# Design review of a nanobody against a Tepidibacillus beta-lactamase family protein

Target, a beta-lactamase family protein from Tepidibacillus (possibly one domain of it): MELQGIVYTPDMVLGEKRKGLKICYVTDTRPINELIEFVSDSELLIAEGMYPTDDYLQKAEQNKHMLISEAAWLARKGNVKELWLTHFSPSLANPEEYIEQASAIFINTQMGEERKTISLRFPD

Starting nanobody: QVQLQESGGGLVQAGGSLRLSCAASGYTFDDYENGWYRQAPGKEREFVAAIFAFGITNYADSVKGRFTISRDNAKNTVYLQMNSLKPEDTAVYYCAAREILSSPQRYWGQGTQVTVSS

Co-folded model of the target and the binder:
Amino acid sequence: MELQGIVYTPDMVLGEKRKGLKICYVTDTRPINELIEFVSDSELLIAEGMYPTDDYLQKAEQNKHMLISEAAWLARKGNVKELWLTHFSPSLANPEEYIEQASAIFINTQMGEERKTISLRFPD
Amino acid sequence: QVQLQESGGGLVQAGGSLRLSCAASGYTFDDYENGWYRQAPGKEREFVAAIFAFGITNYADSVKGRFTISRDNAKNTVYLQMNSLKPEDTAVYYCAAREILSSPQRYWGQGTQVTVSS
């Protein structure tokens, strides 16, 4: 299982509290309960959506990948701010067809793209 | 102790309709996917339909537009409405449940026979 996370920024010397910015990257794994805490409150979760529907669940289990719906559910349970789906199966002709379903699970779901950018700001 | 019990199967003529029911207990629907699978004689069990929280559904291509999965949270019951039935839909239909973000354990009912005569 390969997990990536970005840690909080230190507070200023004057003692004012601030939260850091958190970005998580989750690929090449089945969704497990420990991932919920790992991604918790991320500003951005980048996760794989290798397979589109539940008829691929056995293949996802065998190959240690996630369904698009499972990635969206992880984003929801982790209370992340935004989800980018990436690493779609090469055999999936039109991954855009499944983004609507993922968005119904987690509203702020987008396709991941090469060179995609996001602006993150410290919360007040 | 997840328990699933199917009912509503039977014999129906091609073009007809049936509604299957699955009484579920031992969990709440919040974190579980519910689904229907089927197995014809001599074939592997195959996916038919699944339902998540908020009424999000997925269907196998072979049943899309003819079958509708739904659930009633107050009754802890999952339904499969099967319309425009074909002889190819003849199978034992199984209700299934799995916790979405957990080990890949599926729970199965005992199955209910659906037979579609031509």

The site combines a largely nonpolar surface (target P31, I36, W73, A104 and I105) with basic residues (target R30, R76 and K77) and acidic ones (target D54, D55, E61 and E70). Numbering is sequential along each chain and follows no antibody scheme. Residues belong to the binder unless marked as the target's.

All structures and outcomes here are computed, not measured in an assay. Each variant is made from the baseline, the best design up to that point, and compared with it.

1. With R98→W and S102→N in CDR3, predicted binding comes out weaker than for the baseline. R98 forms a salt bridge with target E70 and rests against target L57, while S102 only grazes target P31 and N33. Tryptophan cannot keep that salt bridge, a plausible cost, but the variant has no reliable pose and the two effects cannot be separated. Neither mutation is kept.

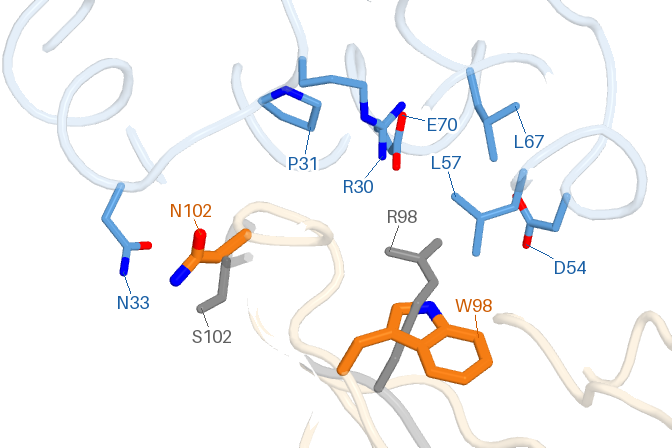
R98→W and S102→N near target R30, P31, N33, L57 and E70, with old side chains gray, new ones orange and target residues blue. Here and below, any dashes link polar atoms that lie close in one sampled model; the discussion ignores those that don't recur across predictions.

2. As a result of T57→A in CDR2, predicted affinity increases. Both side chains make only marginal contact with target Q101, but neighboring N58 trades its hydrogen bond to that residue for one to the backbone of target D54. The smaller alanine may let this stretch settle differently. A57 enters the baseline.

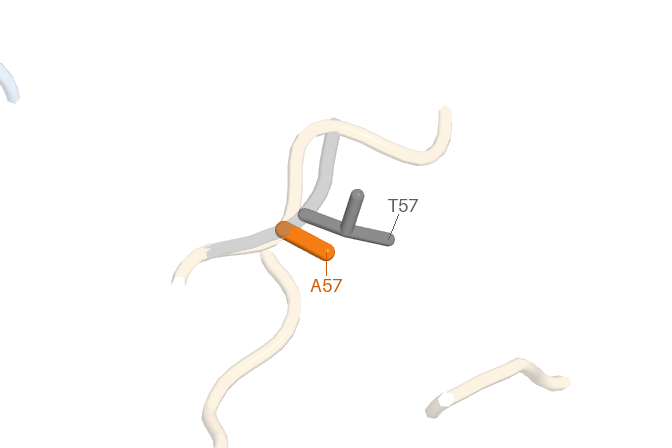
T57→A, with no target residue close enough to draw.

3. With F52→Y in CDR2, the binder is expected to bind far less tightly. F52 lies against target S69, and the variant cannot be placed with confidence. The added hydroxyl may be hard to accommodate in the loop's present surroundings. F52 stays.

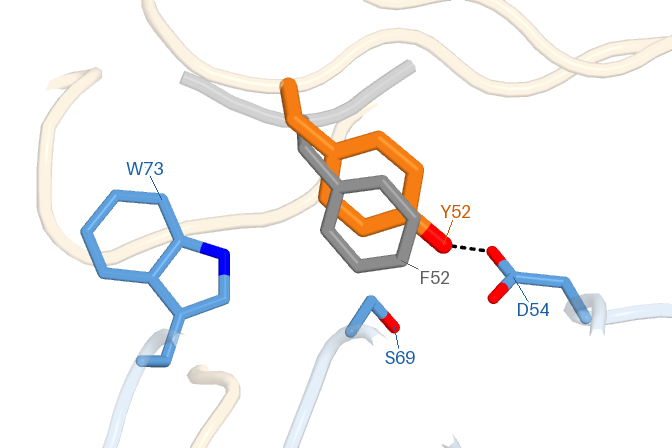
F52→Y beside target D54, S69 and W73.

4. The binder bearing D31→K in CDR1 is predicted to engage the target much less tightly than the baseline does. D31 pairs with target K77, so lysine would replace an attraction with two facing positive charges. That is the likely cause, though no dependable pose emerges to show it. The mutation is dropped.

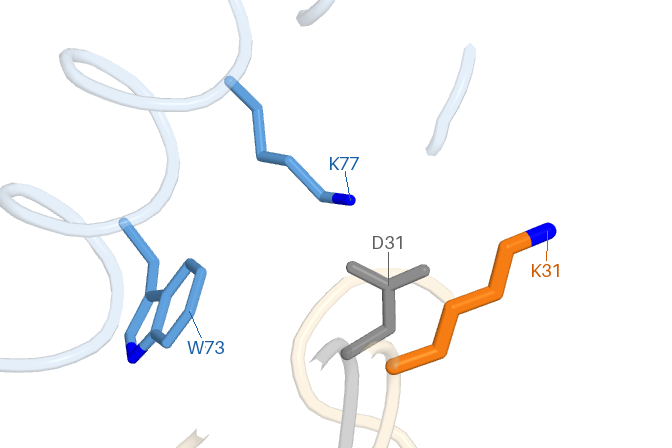
D31→K beside target W73 and K77.

5. Predicted affinity falls sharply for the variant with E33→M in CDR1, A50→H in CDR2 and R98→P in CDR3. All three original residues adjoin target D54: E33 brings a like charge close, A50 packs against it, and R98 now bridges to both it and target E70. Losing the arginine's charge or crowding the alanine's space could outweigh any relief from removing E33. The pose is uncertain, and the baseline stands.

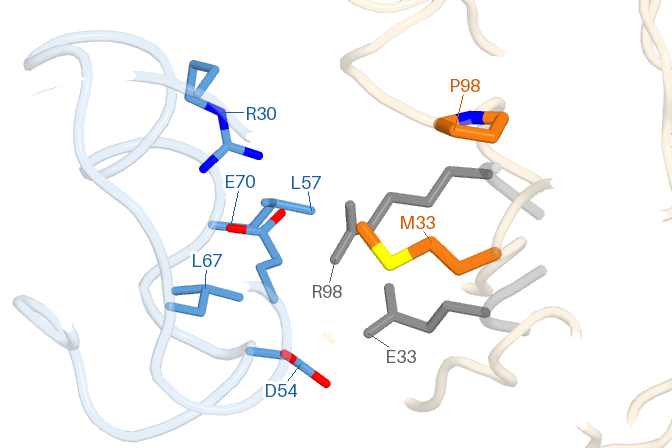
R98→P and E33→M among target R30, D54, L57 and E70.

6. With I100→N and L101→Q in CDR3, computed binding comes out far weaker than for the baseline. I100 leans on target W73, and L101 nestles among target P31, I36, W73, L74 and K77. Polar amides probably suit this greasy patch poorly, although the variant yields no trustworthy pose and neither mutation is tested alone. Both are discarded.

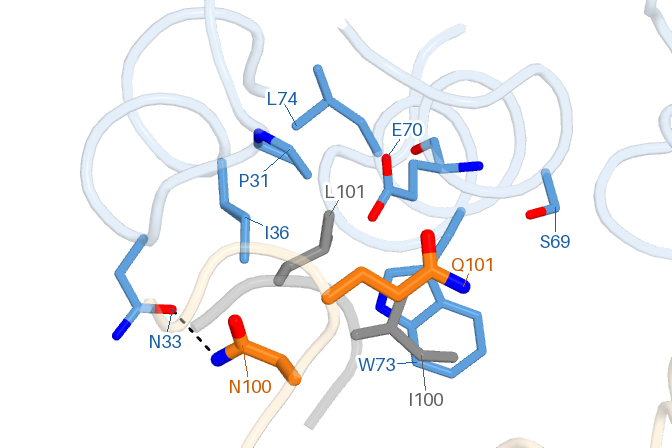
L101→Q and I100→N near target P31, N33, I36, W73 and L74.

7. As a result of F54→V in CDR2, modelled affinity increases. Phenylalanine contacts target W73 and R76, whereas valine contacts target I105, and F52 gains packing against target W73. A smaller nonpolar side chain may let the loop seat more snugly. V54 is carried forward.

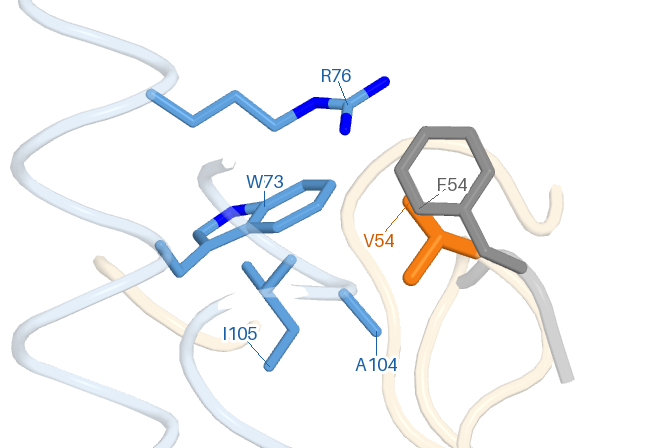
F54→V among target W73, R76, A104 and I105.

8. With R98→Q, the binder is expected to bind far less tightly. Glutamine is polar but cannot reproduce arginine's salt bridges to target D54 and E70, and no convincing pose results. This single mutation suggests that the positive charge matters here, despite the like charge of nearby target R30. R98 remains.

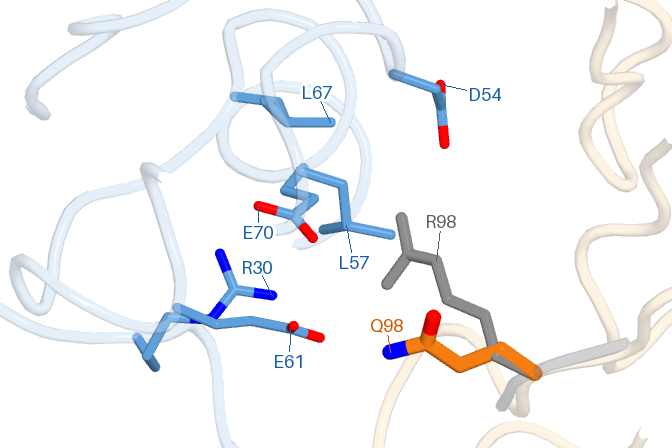
R98→Q laid onto the earlier design's pose, near target R30, D54, L57 and E70.

9. The binder bearing I100→M, L101→F and P104→H in CDR3 is predicted to engage the target less tightly than the baseline does. M100 keeps contact with target W73 and adds target E70. F101 adds contacts with target I32, N33 and L74 but loses target K77, while H104, like proline, only skims target E61. These contacts do not readily explain the decline. None of the mutations is kept.

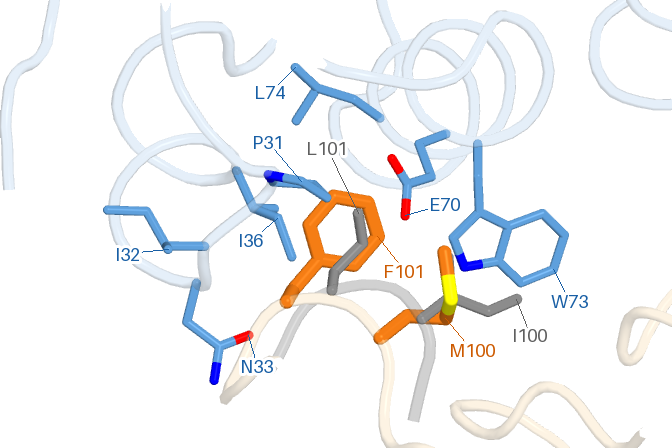
L101→F and I100→M among target P31, I32, N33, I36, E70, W73 and L74.

10. Predicted affinity drops steeply for the variant with R98→Y and S102→M. S102 has little contact to lose, whereas tyrosine removes the charge that pairs with target D54 and E70. This fits the other replacements of R98, although without a reliable pose a contribution from methionine remains possible. The baseline is unchanged.

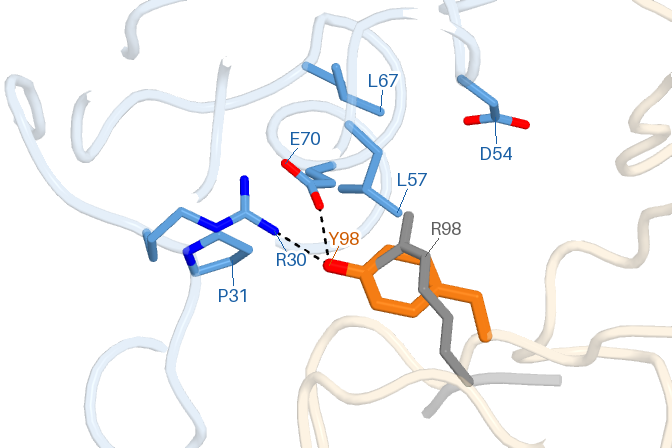
R98→Y near target R30, D54, L57 and E70.

11. With F52→Y, now alongside V54, predicted binding comes out about equal to the baseline. Tyrosine keeps the packing against target S69 and W73 and hydrogen-bonds to the serine, but loses target I105, while A53 loses target W73. Only F54→V separates this from variant 3, so the smaller neighbor may make room for the hydroxyl. F52 is retained.

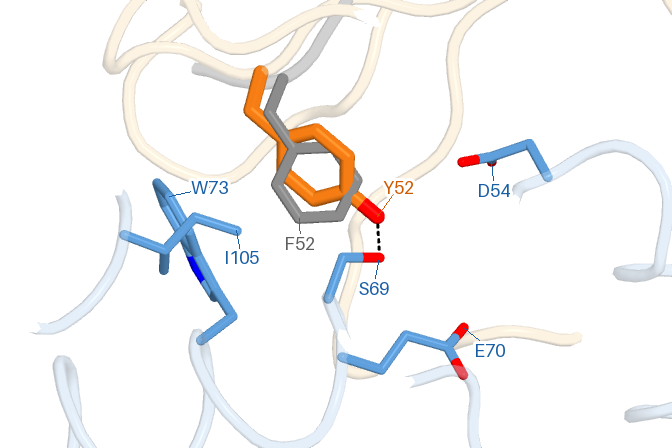
F52→Y among target S69, E70, W73 and I105.

12. As a result of A53→P and I56→V in CDR2 and P104→D in CDR3, predicted affinity increases. P53 keeps alanine's contact with target W73, and position 56 shifts from target Q101 and A104 to target A104 and I105. D104 gains a salt bridge to target R30, though it also lies against the like-charged target E61. The new ion pair may help, but credit cannot be assigned to one mutation. All three join the baseline.

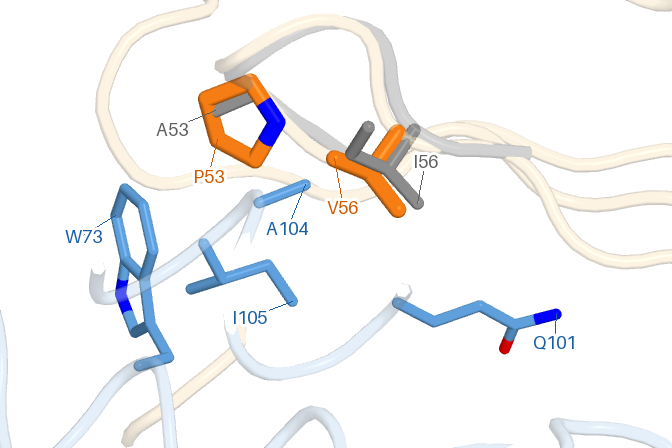
I56→V and A53→P near target W73, Q101, A104 and I105.

13. With D31→P and V56→E, the binder is expected to bind less tightly. P31 gives up the salt bridge to target K77, which D30 takes over. E56 contacts target Q101 and A104, leaving target I105 and bringing a charge to a mostly nonpolar spot. Either mutation could be responsible, and D30 may soften the loss. Neither is adopted.

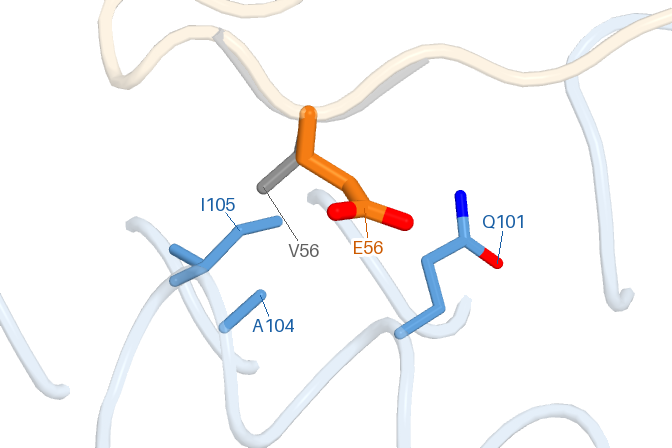
V56→E beside target Q101, A104 and I105.

14. The binder bearing P53→W, S102→G and D104→R is predicted to engage the target far less tightly than the baseline does. Arginine would turn the salt bridge with target R30 into a repulsion, and tryptophan might crowd target W73, where proline fits. Glycine replaces a serine that only brushes target P31 and I32. With the pose unresolved, the cause remains open, and the baseline stands.

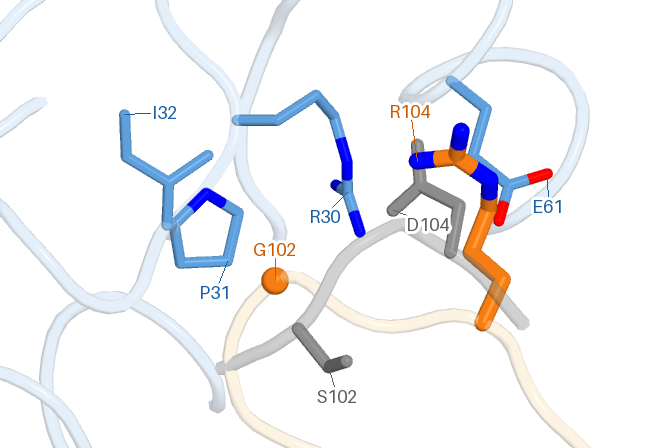
D104→R and S102→G near target R30, P31, I32 and E61.

15. The I100→V variant's predicted affinity for the target is maintained. Valine rests on target W73 as isoleucine does, suggesting that the extra carbon adds little. I100 stays in the baseline.

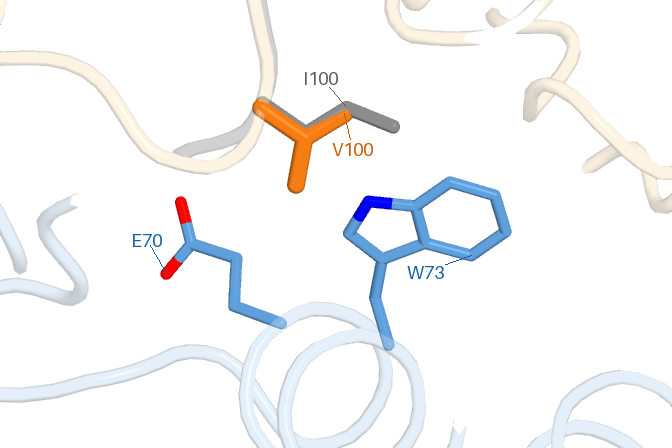
I100→V beside target E70 and W73.

16. With N34→M in CDR1 and S102→G in CDR3, computed binding comes out stronger than for the baseline. Position 34 has no lasting target contact in either form. G102 replaces serine's glancing contacts with a backbone-to-backbone hydrogen bond to target P31, and D104 gains packing against target R30. Glycine's flexibility may let the loop approach more closely, though an indirect effect of M34 is not excluded. Both are carried forward.

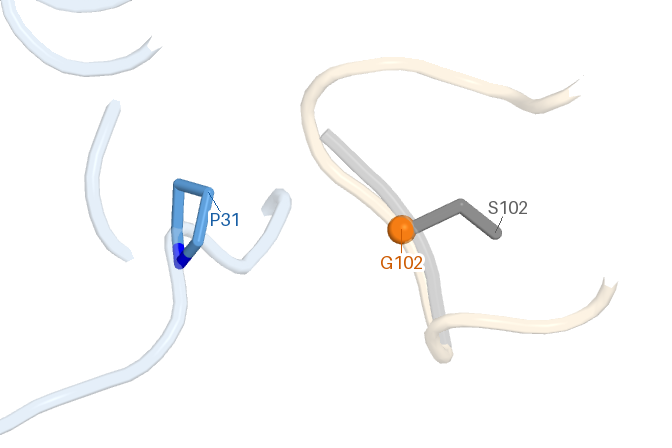
S102→G beside target P31.

17. As a result of D30→Y and D31→K in CDR1, predicted affinity decreases greatly. Neither new residue holds a target contact, and the salt bridge to target K77 disappears. Farther away, V54 loses target I105, L101 loses its backbone hydrogen bond to target N33, and D104 loses its packing against target R30. As in variant 4, charge reversal is a likely cause, here with no D30 to compensate. Both are dropped.

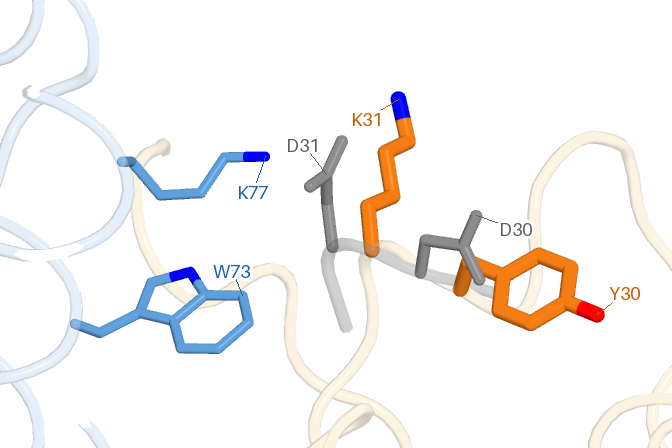
D31→K and D30→Y near target W73 and K77.

18. With F29→L in CDR1 and Q105→K in CDR3, the binder is expected to bind about as tightly. Neither position touches the target consistently, before or after. The hydrogen bond from G102 to target P31 and the packing of D104 against target R30 are lost without evident cost, which cautions against leaning on either to explain variant 16. The baseline is kept.

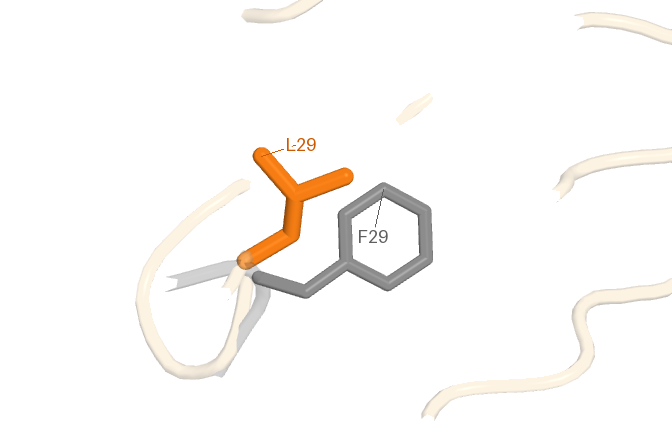
F29→L, with no target residue near enough to show.

The best design is variant 16, which carries N34→M, A53→P, F54→V, I56→V, T57→A, S102→G and P104→D. It is predicted to bind far more tightly than the starting nanobody, and its interface is modelled with confidence.

Final sequence: QVQLQESGGGLVQAGGSLRLSCAASGYTFDDYEMGWYRQAPGKEREFVAAIFPVGVANYADSVKGRFTISRDNAKNTVYLQMNSLKPEDTAVYYCAAREILGSDQRYWGQGTQVTVSS

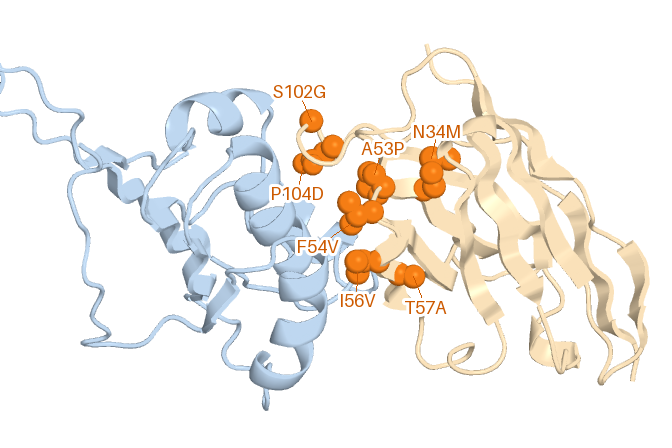
The whole final complex, with the target pale blue, the binder pale orange and side chains that differ from the start as orange spheres.

The predictions favor a binder that pairs with this target's charges and covers the surface around target W73 with nonpolar side chains. The best-supported charge requirements are arginine at 98, bridging target D54 and E70, and an acid at 31, facing target K77. Aspartate at 104, opposite target R30, and glycine at 102 also appear in improved designs, but only alongside other mutations.

For packing, the predictions favor isoleucine or valine at 100 and leucine at 101. In CDR2 they favor an aromatic ring at 52 and compact residues around it: valine at 54 and alanine at 57 each help alone, while proline at 53 and valine at 56 arrive as part of a group. N58 supplies hydrogen bonds to target D54, which A50 and framework F47 also contact.

The predictions argue against replacing R98 with a neutral residue, putting lysine at 31, or combining tyrosine at 52 with phenylalanine at 54. On the weaker evidence of combined mutations, they also disfavor polar amides at 100 and 101, added bulk at 53 or 101, glutamate at 56 and arginine at 104.